# A nanobody against a MarR family regulator

The target is a DNA-binding MarR family transcriptional regulator from Sphingomonadaceae: MDVQAYEAPLTKWKATVLDYVRSGVPDLTNRQMALLMLIHMDEGPHTIRGVAKLLKVTKPVITRALNRLTDLRLARRAPNPADKRDVFAVATPEGAEFLQKLQRLSLGHA

The starting nanobody, numbered sequentially along its chain, is: QVKLEESGGGLVQAGGSLRLSCAASGRTFSNLFMGWFRQTPGKERELVAAIQIFDGFTHYADSVKGRFTISRDNAKSTVYLQMNSLKPEDTAVYYCAASRMRSLSWYWGPGTQVTVSS

Every structure and every effect on binding described here is computed, not measured.

## The CDR loops around the target's Pro93 and Arg76

What happens when the nanobody takes p.Phe33Ser and p.Phe57Gln? The design ranks far below the starting sequence, which remains the incumbent, the best so far. There, Phe33 in CDR1 rests against the target's Ala91, Thr92 and Pro93, and Phe57 in CDR2 lies against its Arg76. With both rings replaced by smaller polar groups, no reliable complex is predicted.

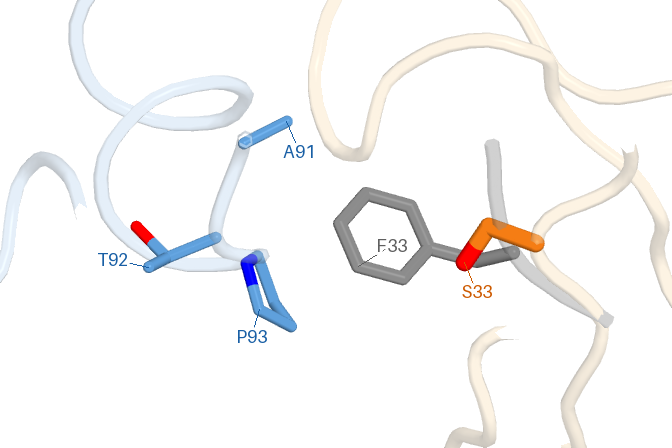
The p.Phe33Ser variant is laid onto the earlier pose near Ala91, Thr92 and Pro93, with the old side chain gray, the new one orange and target residues blue. Dashes in these pictures mark polar contacts in a single prediction; the text follows the consensus of the predictions, so the two can differ.

How does the pair p.Phe33Leu and p.His59Leu fare? It brings a large predicted loss. Both original rings, in CDR1 and CDR2, touch the target's Pro93, and the leucine version finds no dependable placement. Hydrophobicity alone may not be enough around this proline.

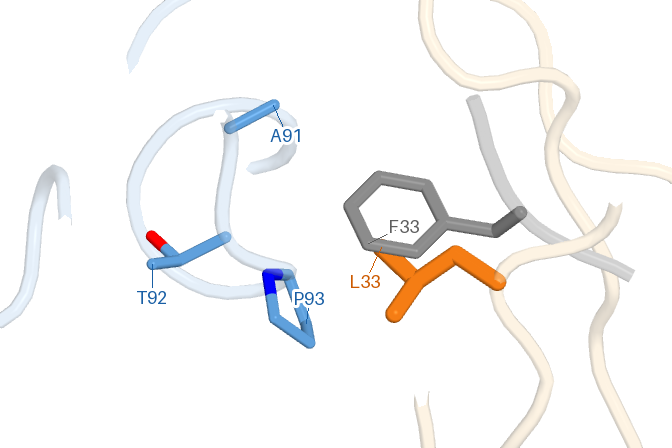
The p.Phe33Leu mutation is shown with the target's Ala91, Thr92 and Pro93.

What about p.Phe57Ile with p.Arg102Asn in CDR3? This ranks far lower, and its binding mode is uncertain. The binder's Arg102 only grazes the target's Met41, whereas Phe57 offers a flat face to the target's Arg76. That ring is the likelier thing missed, though the pair cannot prove it.

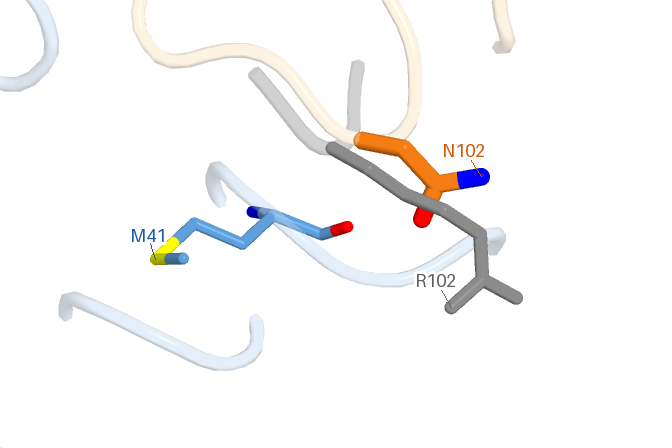
The p.Arg102Asn mutation appears beside the target's Met41.

Where do p.Phe57Tyr and p.Ser99Tyr leave the design? It ranks higher and becomes the incumbent. Tyr57 keeps a ring against the target's Arg76. In CDR3, where Ser99 made no steady contact, Tyr99 reaches the target's helical Ala96, and the binder's Leu32 now meets the target's Ala91. Covering more surface plausibly helps, but neither tyrosine can be credited alone.

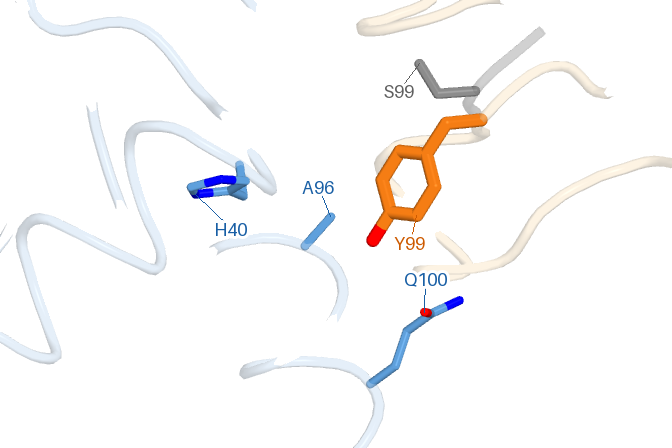
The p.Ser99Tyr mutation is drawn with the target's His40, Ala96 and Gln100.

What follows from adding p.Phe33Met and p.Gln52Asn? The result is a predicted loss, so the incumbent stays. Met33 retains the target's Thr92 and Pro93 but gives up Ala91. In CDR2, Gln52 hydrogen-bonds to the target's Arg76 and Ala91 backbone, while the shorter Asn52 only brushes them in this model. The binder's His59 also leaves the target's Thr92.

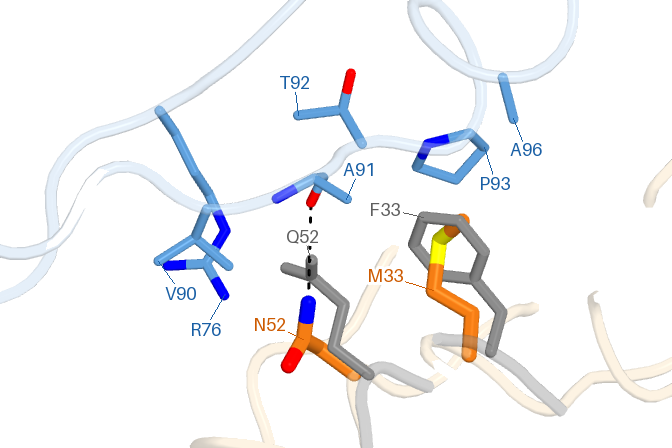
The p.Phe33Met and p.Gln52Asn mutations are shown among the target's Arg76, Ala91, Thr92 and Pro93.

## CDR2 at the target's strands, CDR3 at its helices

And if the two new tyrosines undergo p.Tyr57Ile and p.Tyr99Ser? The design ranks far lower. It gives up the rings that meet the target's Arg76 and Ala96, and cannot be placed with confidence. Since it is simply the starting sequence with Ile57, it suggests that a branched aliphatic group cannot replace the ring beside Arg76.

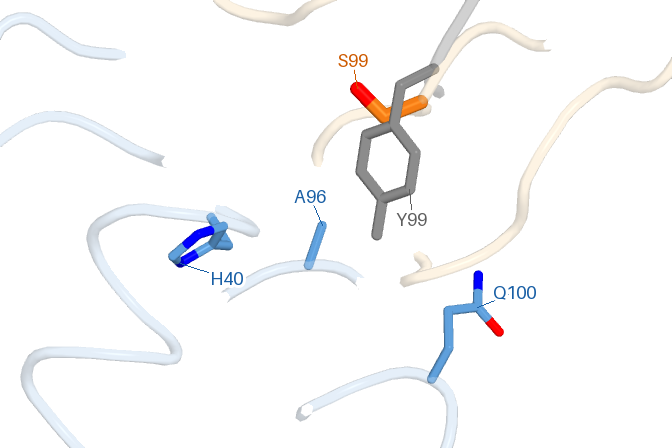
The p.Tyr99Ser mutation is seen with the target's His40, Ala96 and Gln100.

What do p.Leu32Glu and p.Tyr99Glu do? They produce a large predicted loss, with no trustworthy complex. In the incumbent, Leu32 of CDR1 touches the target's His40 and Ala91, and Tyr99 covers its Ala96. Burying carboxylates against these largely uncharged surfaces would probably be costly.

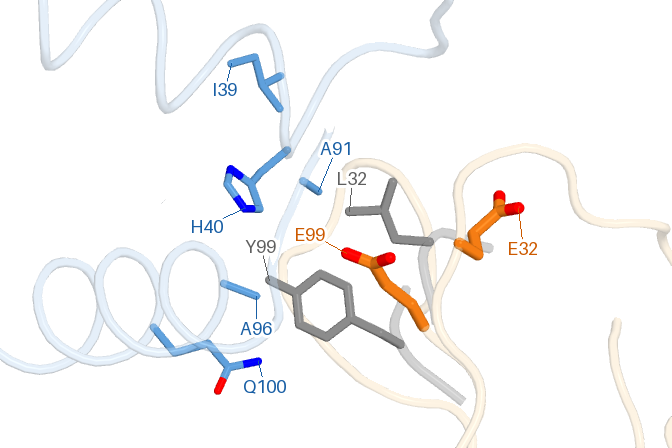
The p.Leu32Glu and p.Tyr99Glu mutations appear with the target's His40, Ala91 and Ala96.

How does CDR2 respond to p.Gln52Tyr and p.Phe54Tyr? The design falls far below the incumbent, and its pose is unresolved. The amide that bonds to the target's Arg76 and Ala91 gives way to a bulky ring. Phe54, which nestles against the target's Pro45, Phe88 and Val90, acquires a hydroxyl that may suit this nonpolar patch poorly.

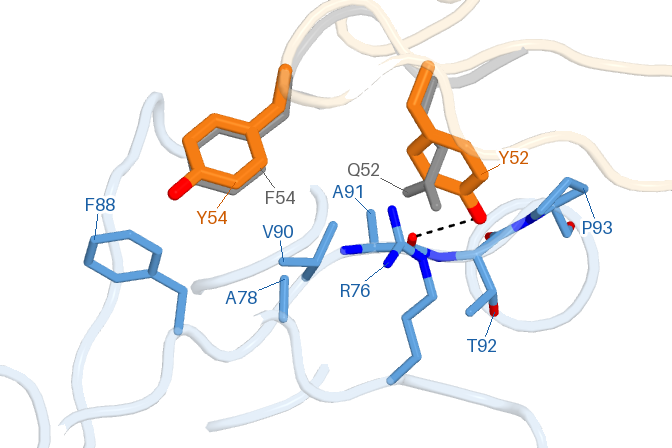
The p.Gln52Tyr and p.Phe54Tyr mutations are drawn near the target's Arg76, Phe88, Val90 and Ala91.

What if p.Phe54Tyr is paired with p.Ala50Tyr instead? Again the predicted loss is large, with no convincing placement. The binder's Ala50 sits just at the edge of the target's Pro93, where tyrosine might crowd the interface. Tyr54 is common to both designs, which casts suspicion on it, but each also carries another bulky substitution.

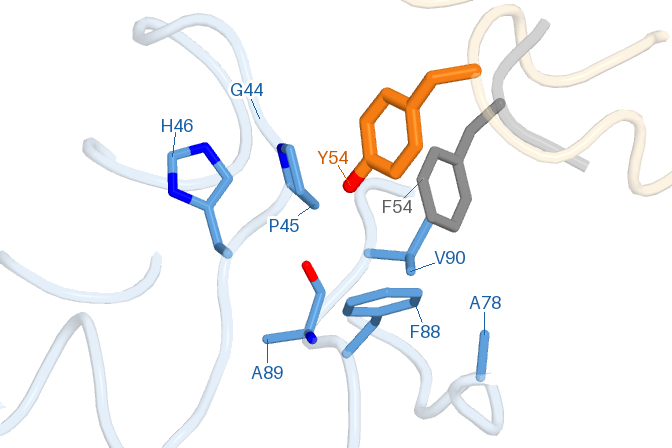
The p.Phe54Tyr mutation is shown by the target's Pro45, Phe88 and Val90.

What comes of p.Tyr57Arg and p.Tyr99Arg? This design ranks far lower and yields no credible complex. In the incumbent's arrangement, Arg57 would face the like charge of the target's Arg76, and Arg99 would bring charge to its nonpolar Ala96. Either mismatch could contribute.

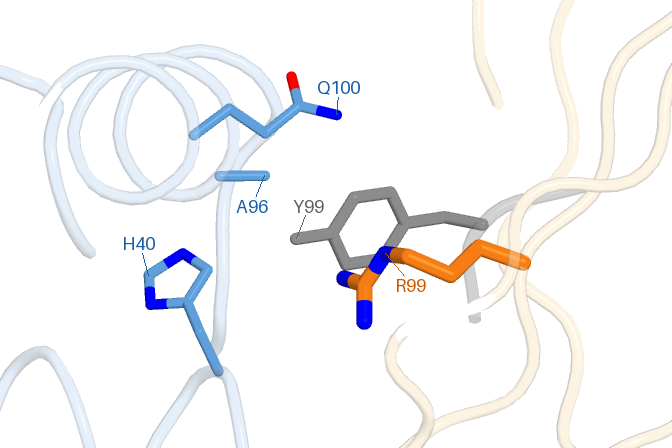
The p.Tyr99Arg variant is laid onto the earlier pose near the target's His40, Ala96 and Gln100.

How about p.Asn31Ile in CDR1 with p.Leu104Ile in CDR3? The pair gives a predicted gain and is carried forward. Position 31 makes no steady contact before or after. Ile104 keeps leucine's contacts with the target's Met41 and Leu99 and its backbone hydrogen bond to Gln100, but trades Gln103 for contact with His40 and Gln100.

The binder's Tyr99 now leans on the target's His40 and hydrogen-bonds to it, and Arg102 forms a backbone-to-backbone hydrogen bond with the same histidine, although Leu32 leaves the target's Ala91. CDR3 seems better seated, but the two mutations are not tested separately.

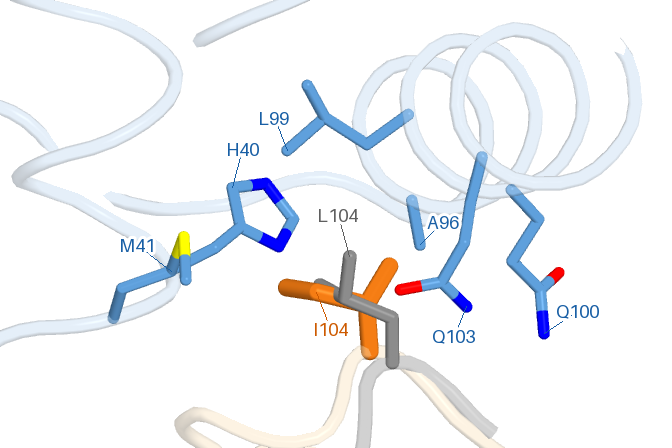
The p.Leu104Ile mutation is drawn with the target's His40, Met41, Leu99 and Gln100.

## The target's Ala91, Arg76 and Met41

Where do p.Leu32Trp and p.Tyr57His land? They rank below the new incumbent. Trp32 presses on the target's Ala91, which leucine only skims, and His57 stays against its Arg76. Elsewhere, the binder's Phe33 exchanges the target's Ala91 for Ala96, Phe54 loses Val90, Ala50 gains Pro93, and Arg102 takes over Glu43 from Met101. This reshuffling offers no single clear cause.

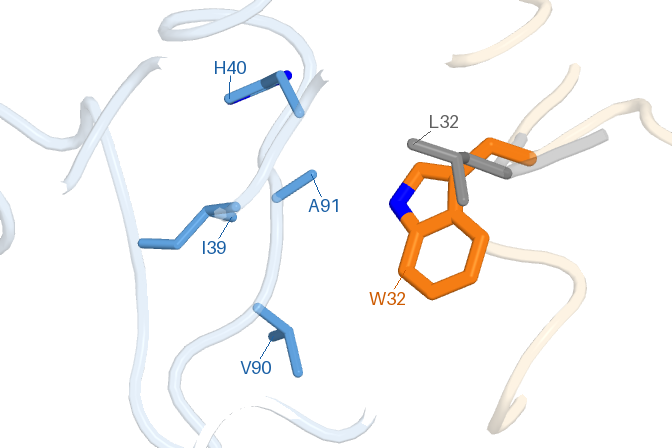
The p.Leu32Trp mutation appears among the target's Ile39, His40, Val90 and Ala91.

What do p.Phe33Met and p.Gln52Asn do now that Ile31 and Ile104 are present? This time the design ranks far higher and becomes the incumbent. Met33 again holds the target's Thr92 and Pro93 without Ala91. But Asn52 now preserves glutamine's hydrogen bonds to the target's Arg76 and Ala91 backbone, and Leu32 settles against its His40.

The same pair brought a predicted loss earlier, so its value depends on the rest of the binder. Perhaps the isoleucines shift the fit enough for the shorter amide to reach its partners.

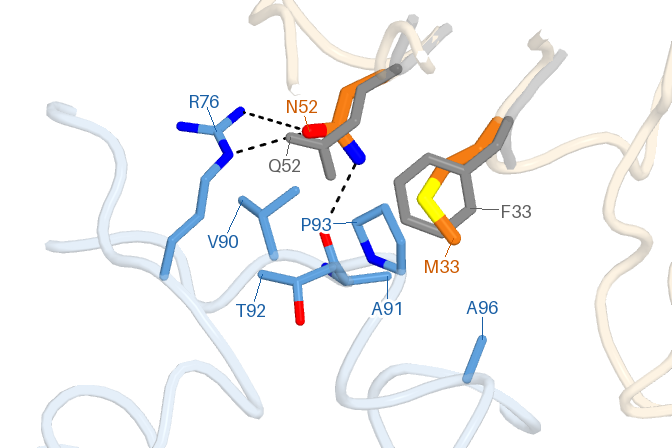
The p.Phe33Met and p.Gln52Asn mutations are seen with the target's Arg76, Ala91, Thr92 and Pro93.

What is the effect of p.Asn52Asp with p.His59Asn? It is a large predicted loss. Asp52 forms a salt bridge with the target's Arg76 but, lacking the amide's donor group, drops the bond to the Ala91 backbone. Asn59 keeps the target's Pro93 and loses Thr92. The binder's Phe54 also slips off Pro45 and Val90, and its Leu32 off His40.

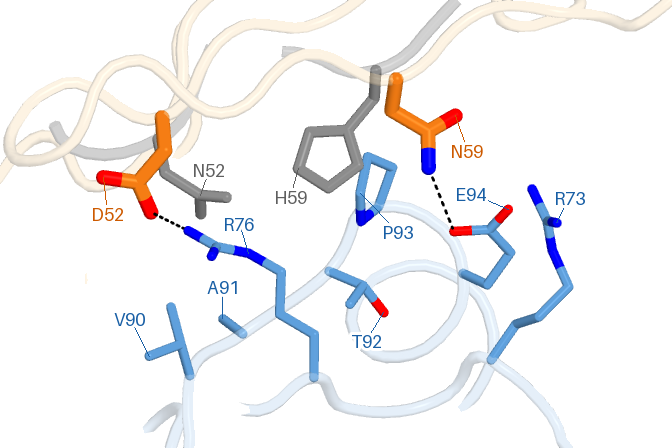
The p.His59Asn and p.Asn52Asp mutations are shown near the target's Arg76, Ala91, Thr92 and Pro93.

How do the methionine swaps p.Met33Leu and p.Met101Ile turn out? The design ranks far lower. Leu33 reaches the target's Pro93 but not Thr92, and Leu32 loses the target's His40. In CDR3, Ile101 touches the same target residues as methionine: Met41, Asp42 and Glu43. The visible changes point toward CDR1, although they hardly explain so large a drop.

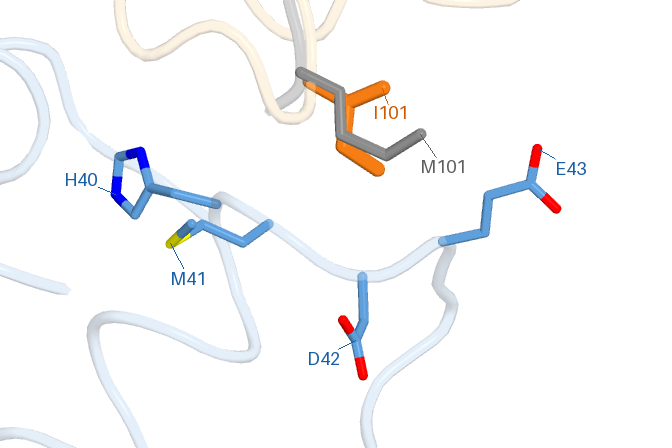
The p.Met101Ile mutation is drawn beside the target's Met41, Asp42 and Glu43.

And p.Asn52Asp alongside p.Tyr57Phe? The incumbent stands, as this too is a predicted loss, though a smaller one. Phe57 still lies against the target's Arg76. Asp52 again gains the salt bridge while losing the target's Ala91 backbone, and Leu32 again leaves its His40. Both aspartate designs suggest that an amide linking both partners is worth more here than an added charge.

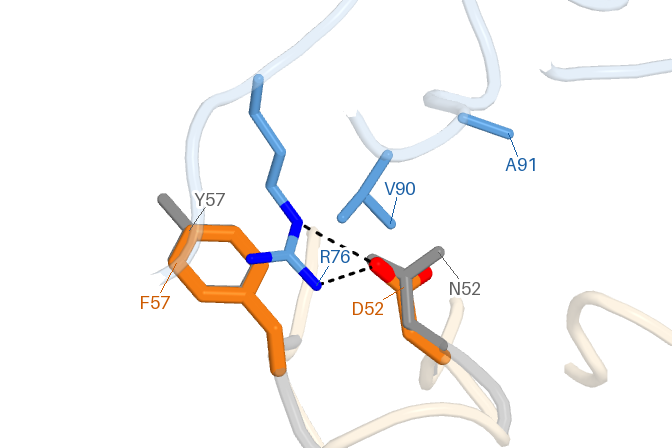
The p.Asn52Asp and p.Tyr57Phe mutations appear with the target's Arg76, Val90 and Ala91.

What happens with p.Asp55Ser and p.Ile104Asn? The design drops far down the ranking and has no dependable pose. In CDR2, serine cannot make Asp55's salt bridge to the target's Arg76. In CDR3, a polar amide replaces the hydrocarbon lying against the target's Met41, Leu99 and Gln100. Either change could be responsible.

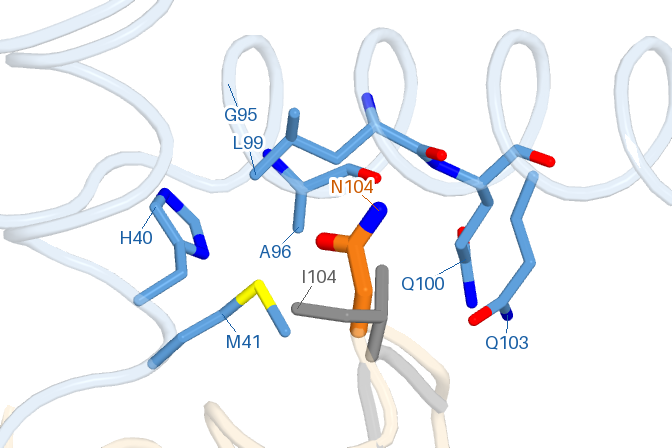
The p.Asp55Ser and p.Ile104Asn variant is laid onto the earlier pose, showing position 104 near the target's Met41, Leu99 and Gln100.

## The whole interface

The best design overall carries p.Asn31Ile, p.Phe33Met, p.Gln52Asn, p.Phe57Tyr, p.Ser99Tyr and p.Leu104Ile. It ranks far above the start, and its interface is confidently predicted.

Its sequence is: QVKLEESGGGLVQAGGSLRLSCAASGRTFSILMMGWFRQTPGKERELVAAINIFDGYTHYADSVKGRFTISRDNAKSTVYLQMNSLKPEDTAVYYCAAYRMRSISWYWGPGTQVTVSS

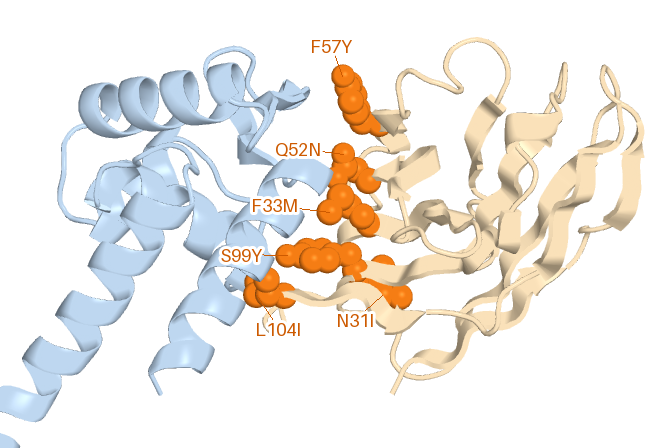
The final complex shows the target in pale blue and the binder in pale orange, with side chains that differ from the start as orange spheres.

What does this target want from a binder? Around its Arg76, the predictions favor an aromatic ring at binder position 57, an acid at 55 and a neutral amide at 52 that also bonds to the Ala91 backbone. Its Pro45, Phe88 and Val90 patch suits the binder's Phe54. Its Pro93 is met by the binder's Met33, His59 and framework Leu47, with Met33 and Asn52 favored only once Ile31 and Ile104 are in place.

Along the target's helices, the predictions favor a binder with Tyr99 spanning His40 and Ala96, Leu32 against His40, and nonpolar Ile104 against Met41 and Leu99. The binder's Met101 and Arg102 complete the contact from the target's His40 to Glu43.

The predictions disfavor designs with a nonaromatic residue at binder position 57, charge at 32 or 99, serine or leucine at 33, aspartate at 52, tyrosine at 50, 52 or 54, or Ser55 with Asn104. Because the mutations come in pairs, most of these preferences remain inferences about combinations.